Student: Which surface of the target does this binder cover?

Tutor: The target is eukaryotic large ribosomal subunit protein eL22. The binder, a helical minibinder of 89 residues, lays its second and third helices across a patch made mostly of loops, where hydrophobic side chains lie among charged ones. Every structure and every change in binding we discuss is computed, not measured.

Student: Here are the sequences.

Target: MGRGKKAAGTGKAMKIKFVIDCQQPVDDNILEAKGLERFLQSRIKVNGKLNNFGDKIEITRERGTKVCVTAELPFSKRYLKYLVKKYLKKQMLRDFLRVVANSKTSYELRYFQIPQEEEETA

Starting binder: DEFTELFRKILEEEKEKLERKVKELAKEYKGKNINRFAVKAFRLLYSYMMEVIERKGIELNDRQKEILYRIILRFRRRLMRYYKKEFEQ

Computed backbone of the complex, before any changes:
Amino acid sequence: MGRGKKAAGTGKAMKIKFVIDCQQPVDDNILEAKGLERFLQSRIKVNGKLNNFGDKIEITRERGTKVCVTAELPFSKRYLKYLVKKYLKKQMLRDFLRVVANSKTSYELRYFQIPQEEEETA
Amino acid sequence: DEFTELFRKILEEEKEKLERKVKELAKEYKGKNINRFAVKAFRLLYSYMMEVIERKGIELNDRQKEILYRIILRFRRRLMRYYKKEFEQ
Repeated sequence: MGRGKKAAGTGKAMKIKFVIDCQQPVDDNILEAKGLERFLQSRIKVNGKLNNFGDKIEITRERGTKVCVTAELPFSKRYLKYLVKKYLKKQMLRDFLRVVANSKTSYELRYFQIPQEEEETA
Repeated sequence: DEFTELFRKILEEEKEKLERKVKELAKEYKGKNINRFAVKAFRLLYSYMMEVIERKGIELNDRQKEILYRIILRFRRRLMRYYKKEFEQ
């Protein structure tokens, strides 16, 4: 009888939806949002264990360009950034794309600016 | 570092062929996003260099792959300055 209790406003864990906007590299066919989604499904640890989502983590895609991680707190936005950077390294994109925070609950993948001072003068 | 010097030597030996491959890629990507071309050029160069190294019977560990990665990035960056001007027109 561990679940006979009504779902009240107390005791229900709060979830936050984190968004990773991949619009630019997806439009350019540099990266597939589906690939990032699958990587996160395989790499996010819950209680120190992989593949242990249960009801705490849900990963979805929106419009084919956004990867959304809806997570029960505690869940670190910075941990999510770390994993996204790890994926970019795996795809050999780490020097082409930055993971930029554009809100408290979202990231965007943006291209690095090509530095003009990197041109050598003789 | 001996792997840095080795990779630079191989790069110099293959330089003309690599430049031709990037030139052909540039034709394919003319009028397209320069960022896409930049990524595709890097992947082409890195893949080709890995093939050359493999043919020489050399296996690389993760550190040595990182050295190669950086050398190819620098080489590509030099080439991209030329193509950046063409794509901006």

Each step mutates the reference, meaning the best binder so far, and is compared with it. What does A41S do? This alanine in helix 2 has no lasting contact with the target.

Tutor: Predicted affinity is about the same, so the starting design remains the reference. The serine does not engage the target either. Binder K40 picks up target I30 and binder R43 picks up target L93, without evident benefit.

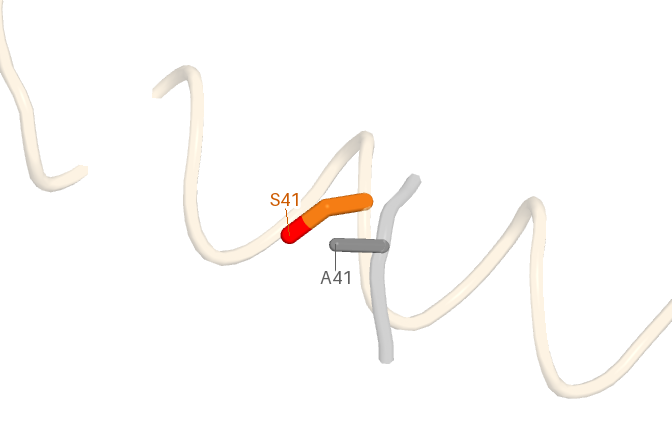
Close-up of A41S, with the old side chain gray and the new one orange; target residues, blue in close-ups, are too distant to appear here. Here and below, any dashes link polar atoms that lie close in one sampled model; the discussion ignores those that don't recur across predictions.

Student: What about F42Y/Y82I/E86I? F42, in helix 2, rests against target F96, while the other two, in helix 3, make no regular contact.

Tutor: This variant is predicted to bind worse and is dropped. It cannot be placed reliably on the target, so its contacts are unknown. An added hydroxyl may be unwelcome beside the target's nonpolar F96, but the other mutations could also contribute.

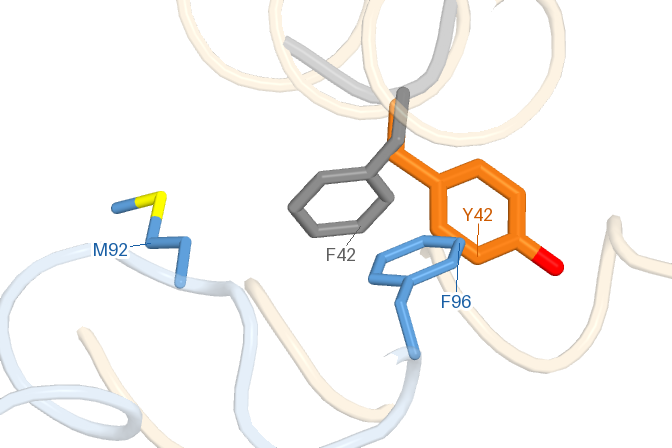
F42Y beside target M92 and F96.

Student: N35I/R36Q/F42W falls entirely in helix 2, where the original residues touch target Y111, D28 and F96, respectively. How does it fare?

Tutor: Predicted affinity decreases sharply, and the reference stands. Again there is no trustworthy model of the complex. Tryptophan may be too bulky for the phenylalanine's place, though this step cannot separate that from the other changes.

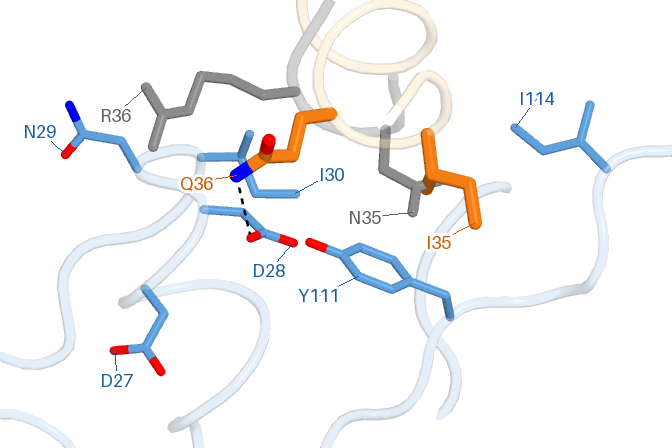
R36Q and N35I with target D27, D28, N29, I30, Y111 and I114.

Student: And R36A alone, shortening the arginine that lies against target D28?

Tutor: It is predicted to bind far better and becomes the reference. Alanine still touches target D28, and binder K40 now meets target I30. Arginine beside aspartate sounds attractive, but that pair forms no salt bridge in the starting model. A small side chain probably lets the helix sit more comfortably against this loop.

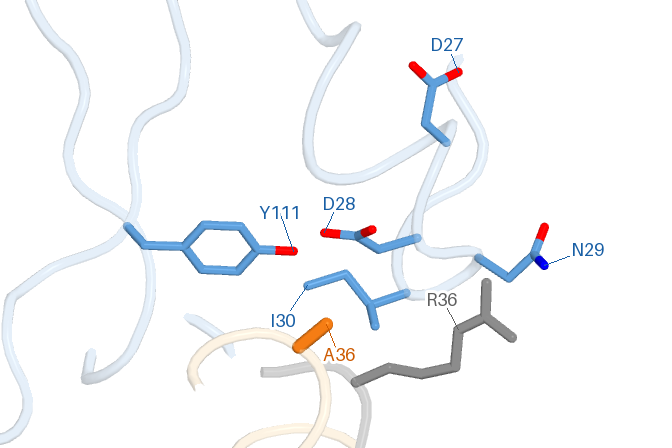
R36A among target D27, D28, N29, I30 and Y111.

Student: With A36 in place, what comes of Y29F/R43V/R76K? Y29 in helix 1 grazes target D28. R43 in helix 2 leans on target I30 and hydrogen-bonds to its backbone, and R76 in helix 3 lies against target F96.

Tutor: Predicted affinity decreases, so none is kept. K76 still reaches target F96, but F29 and V43 lose their hold on the target. Those losses may explain the decline, although no single mutation can be blamed.

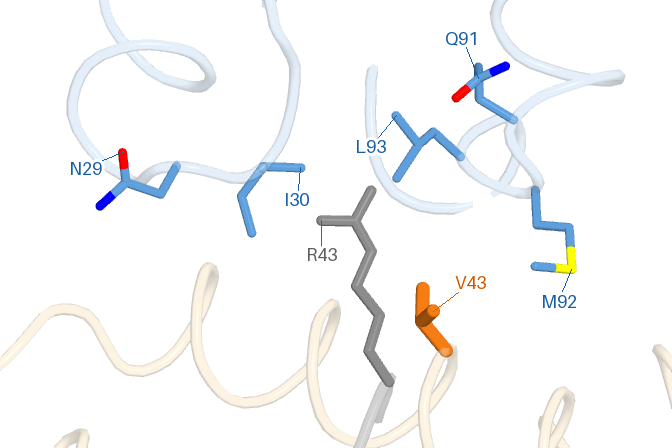
R43V with target N29, I30, Q91, M92 and L93.

Student: How about I34M/Y69R/R77T? I34, in helix 2, has no consistent partner. In helix 3, Y69 sits against target M92 and D95 and hydrogen-bonds to the latter, while R77 just brushes target E120.

Tutor: The combination is predicted to bind worse and is set aside. M34 stays unengaged, and T77 touches target Q116. R69 keeps target M92 and forms a salt bridge with target D95, but it also brings positive charge close to target R94. That repulsion, or the loss of the aromatic ring, may outweigh the new bridge.

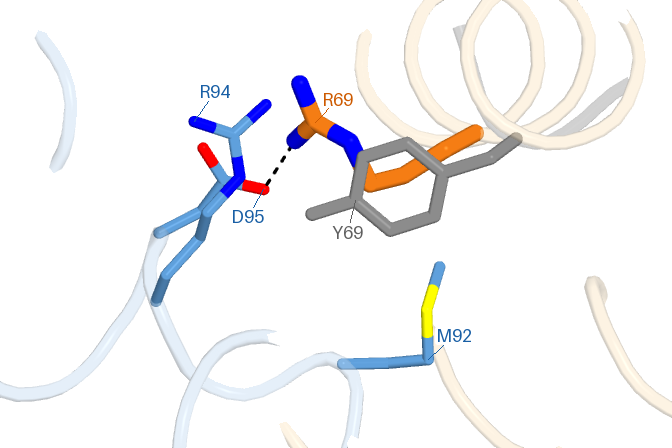
Y69R next to target M92, R94 and D95.

Student: What happens with R81K, at a helix 3 position with no stable target contact?

Tutor: Predicted affinity is essentially unchanged, and so the reference stays. The lysine only skims target E120. Exchanging one positive side chain for another at the rim seems to matter little.

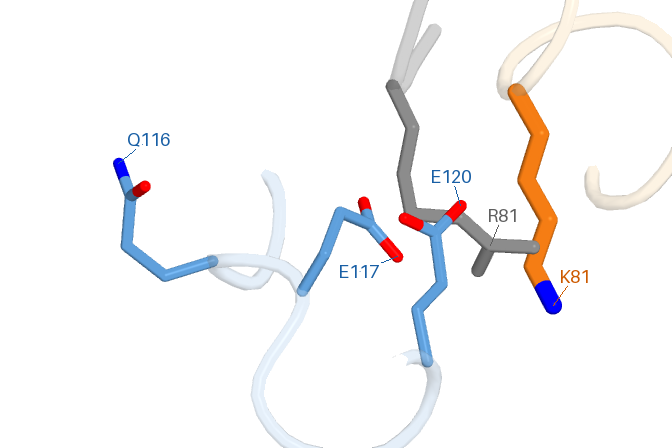
R81K near target Q116, E117 and E120.

Student: R76Q replaces the arginine lying against target F96. What is the result?

Tutor: Predicted affinity increases, and R76Q joins R36A in the reference. Glutamine keeps the contact with target F96, while binder R77 gains a salt bridge to target D95 and binder K84 reaches target I114. A shorter, neutral side chain may suit the aromatic ring better and help neighbouring residues settle.

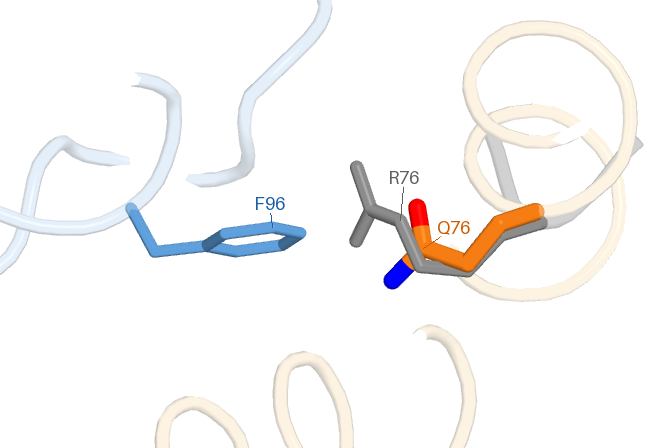
R76Q alongside target F96.

Student: L73, also in helix 3, rests on target D95 and F96. What does L73D do?

Tutor: That design is predicted to bind worse, so leucine stays. The aspartate puts negative charge near target D95 and no longer contacts target F96, and binder R77 loses its salt bridge. Repulsion and lost hydrophobic contact are both plausible causes.

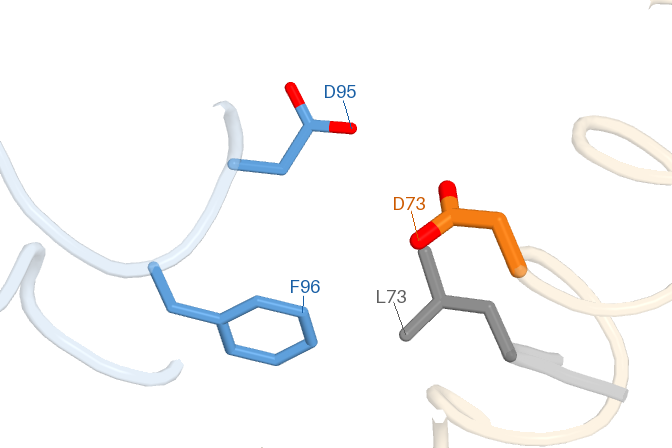
L73D with target D95 and F96.

Student: Consider F42V/Y69Q/R77F. F42 now touches target M92 and F96, Y69 engages target M92 and D95, and R77 pairs with target D95 while lying against target P115. What follows?

Tutor: A large decrease in predicted affinity, and the mutations are discarded. V42 retains only target F96, Q69 only target M92, and F77 has no lasting partner. Binder Q76 and K84 lose their contacts too, although binder E66 gains a salt bridge to target K89. Removing the aromatic rings at 42 and 69 probably hollows out the interface, but their separate effects are unknown.

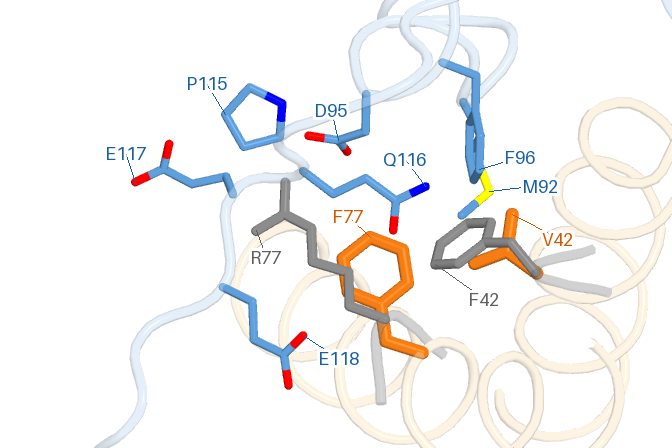
R77F and F42V with target M92, D95, F96 and P115 through E118.

Student: R43E reverses the charge of the residue that hydrogen-bonds to the backbone of target I30. How does it compare?

Tutor: It is predicted to bind about as well as the reference, which is retained. Glutamate makes no persistent contact, suggesting that the arginine's hydrogen bond contributes little overall.

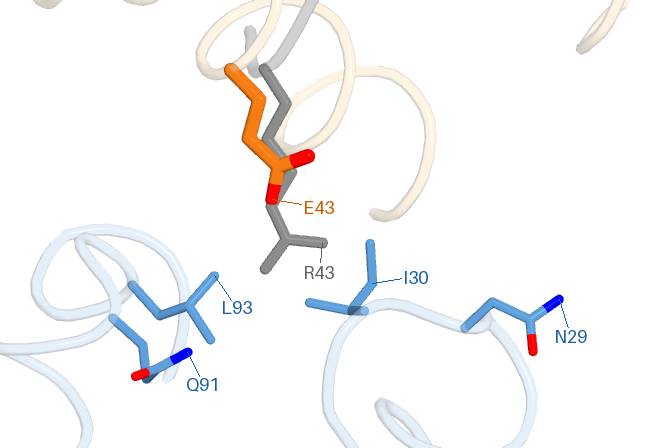
R43E near target N29, I30, Q91 and L93.

Student: And N33R? That asparagine, in a binder loop, hydrogen-bonds to target D28.

Tutor: Predicted affinity holds level, and the mutation is not adopted. Arginine forms a salt bridge with target D28 and touches target Y111. Binder N35 and K40 also gain hydrogen bonds to the backbone of target F112 and N29, respectively. The cost of ordering and desolvating a long, charged side chain may cancel these gains.

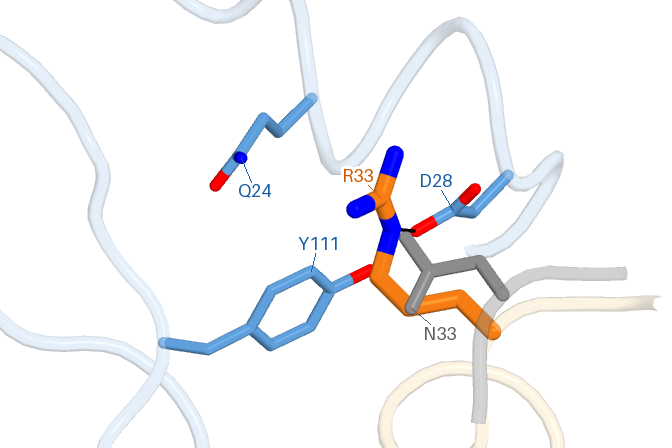
N33R with target Q24, D28 and Y111.

Student: In the current reference, binder I34 touches target I114. What does I34V change?

Tutor: There is no appreciable change in predicted affinity, and isoleucine stays. Valine makes only glancing contact with target I114, and binder R70 comes near the similarly charged target R94. The extra methyl group appears dispensable.

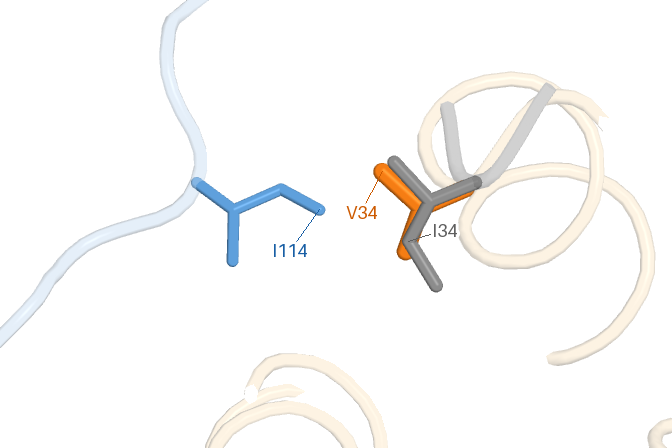
I34V beside target I114.

Student: What about R77Q, given the arginine's salt bridge to target D95 and its contact with target P115?

Tutor: The variant is predicted to bind about equally well, leaving the reference in place. Glutamine maintains neither interaction. Perhaps the salt bridge is worth little because water can satisfy both charges nearly as well.

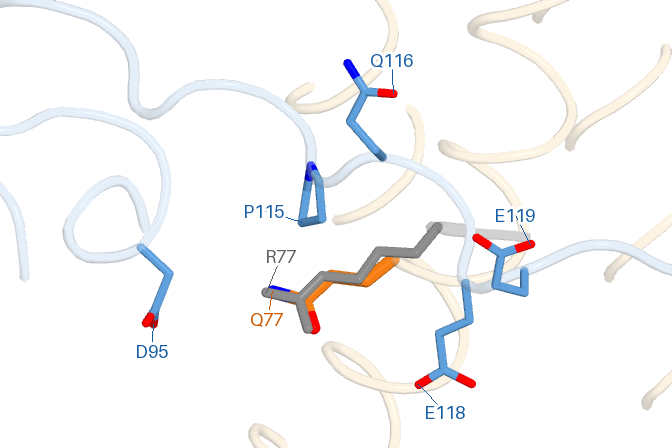
R77Q with target D95, P115, Q116, E118 and E119.

Student: A36Y/R43T/Y46R runs along helix 2. A36 touches target D28, R43 bonds to the backbone of target I30, and Y46 lies against target M92. How does this step turn out?

Tutor: It is predicted to bind far worse and is rejected. The binder shifts on the target: Y36 meets target Y111, T43 touches target I30, and R46 hydrogen-bonds to that residue's backbone. Other new contacts form, but binder N33 and Y69 lose their hydrogen bonds to target D28 and D95, and binder N35 leaves target Y111. Bulk at 36 or the loss of the ring at 46 could drive the shift.

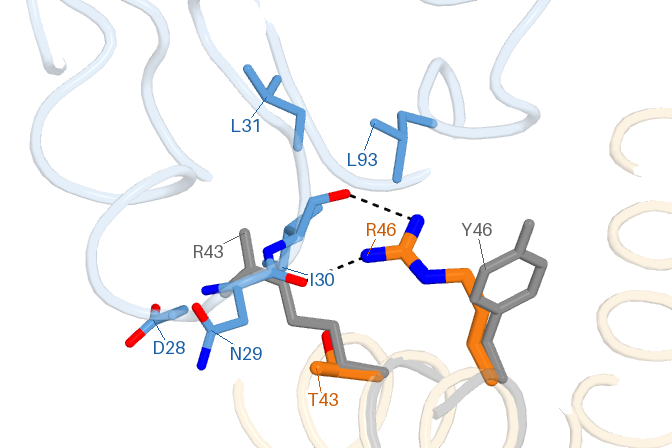
R43T and Y46R, with the old binder superimposed on the new pose, near target D28 through L31 and L93.

Student: What does A36I do on its own, at that contact with target D28?

Tutor: Predicted affinity decreases, so alanine is kept. Isoleucine still touches target D28, but binder N33 loses its hydrogen bond there, while binder K84 gains a contact with target Q116. Since alanine outperforms both arginine and isoleucine, small size seems to matter more here than hydrophobicity.

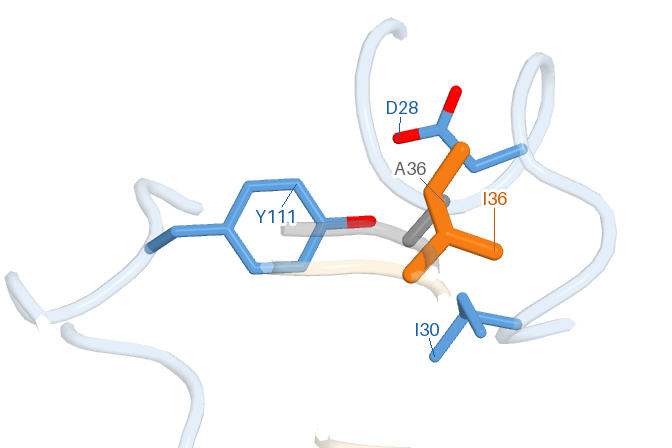
A36I among target D28, I30 and Y111.

Student: E66, in helix 3, has no firm partner in this reference. What is the effect of E66Y?

Tutor: Predicted affinity stays much the same, and the reference keeps glutamate. Tyrosine finds no partner either, so its ring presumably adds nothing to the interface.

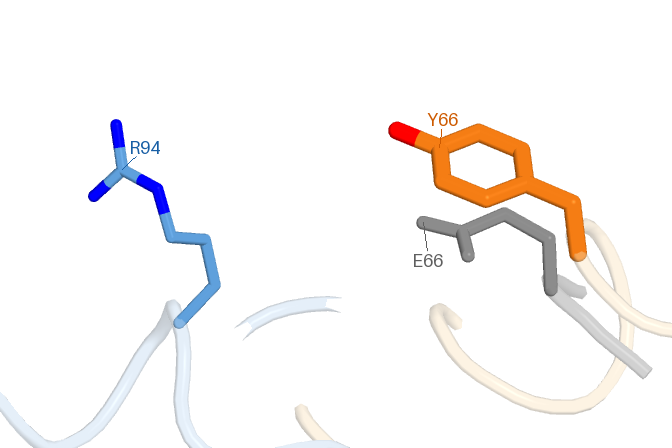
E66Y near target R94.

Student: And R77M, putting a nonpolar chain where arginine meets target D95 and P115?

Tutor: It is predicted to bind no better and no worse, and is not carried forward. Methionine holds neither contact. As with glutamine, this suggests that the arginine's interactions are optional.

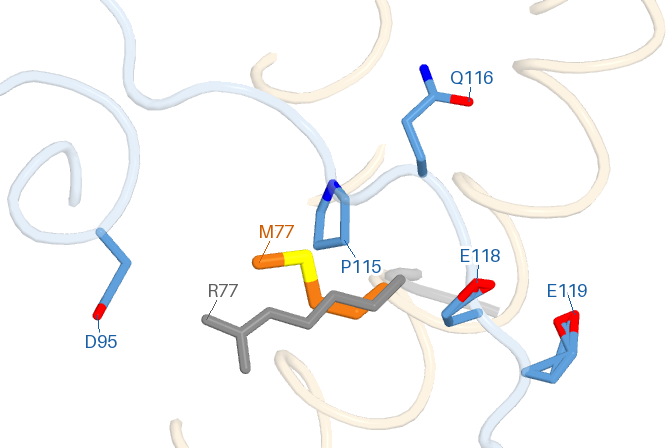
R77M with target D95, P115, Q116, E118 and E119.

Student: How does R43W/Q76N/R77N fare? R43 bonds to the backbone of target I30, Q76 rests on target F96, and R77 contacts target D95 and P115.

Tutor: Predicted affinity increases, making this the reference. W43 lies against target I30 and L93 and hydrogen-bonds to the backbone of target M92. N76 only grazes target F96, and N77 touches target P115. Elsewhere, binder A38 reaches target F96, binder M80 meets target I114, and binder Y69 gains a hydrogen bond to target R94. Tryptophan offers a broad nonpolar face plus a hydrogen-bond donor, which plausibly suits this spot, but no variant isolates it, so the gain belongs to the set.

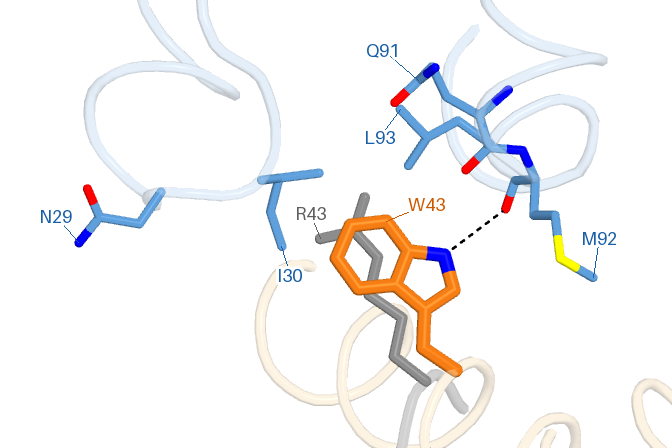
R43W with target N29, I30, Q91, M92 and L93.

Student: Which design comes out best overall?

Tutor: This last one. It carries R36A/R43W/R76N/R77N relative to the start and is predicted to bind far better than the starting design, with a confidently modelled interface.

Final binder: DEFTELFRKILEEEKEKLERKVKELAKEYKGKNINAFAVKAFWLLYSYMMEVIERKGIELNDRQKEILYRIILRFNNRLMRYYKKEFEQ

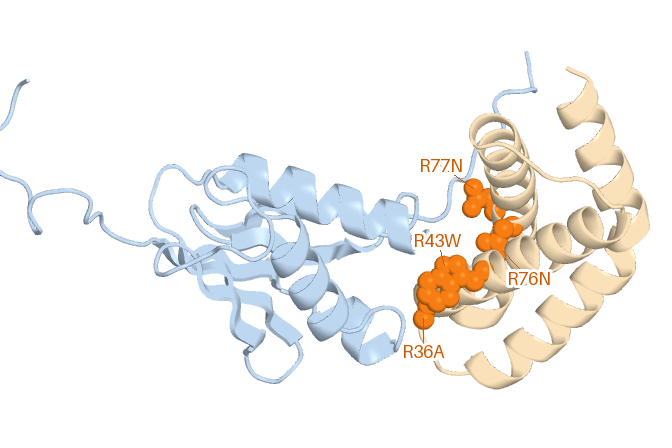
The whole final complex, with the target pale blue, the binder pale orange and the side chains that differ from the start as orange spheres.

Student: So what does this target want from a binder?

Tutor: The predictions favor hydrophobic and aromatic cover for target I30, M92, L93 and F96. Binder V39, F42, W43 and Y46 supply it from helix 2, and Y69 and L73 from helix 3, with Y69 also hydrogen-bonding to target R94 and D95. Of these, only L73 is tested by a single substitution; the case for the rest comes from contacts and combined mutations. The predictions also favor a small residue at binder position 36, against target D28, and a neutral amide over arginine at binder position 76.

Binder positions 33, 34, 41, 66, 77 and 81 tolerate the single substitutions tried, and gaining a salt bridge at 33 or losing one at 77 hardly moves predicted affinity. The things to avoid are bulk at 36, negative charge at 73 beside target D95 and, more tentatively, replacing the binder's aromatic residues at 42, 46 and 69.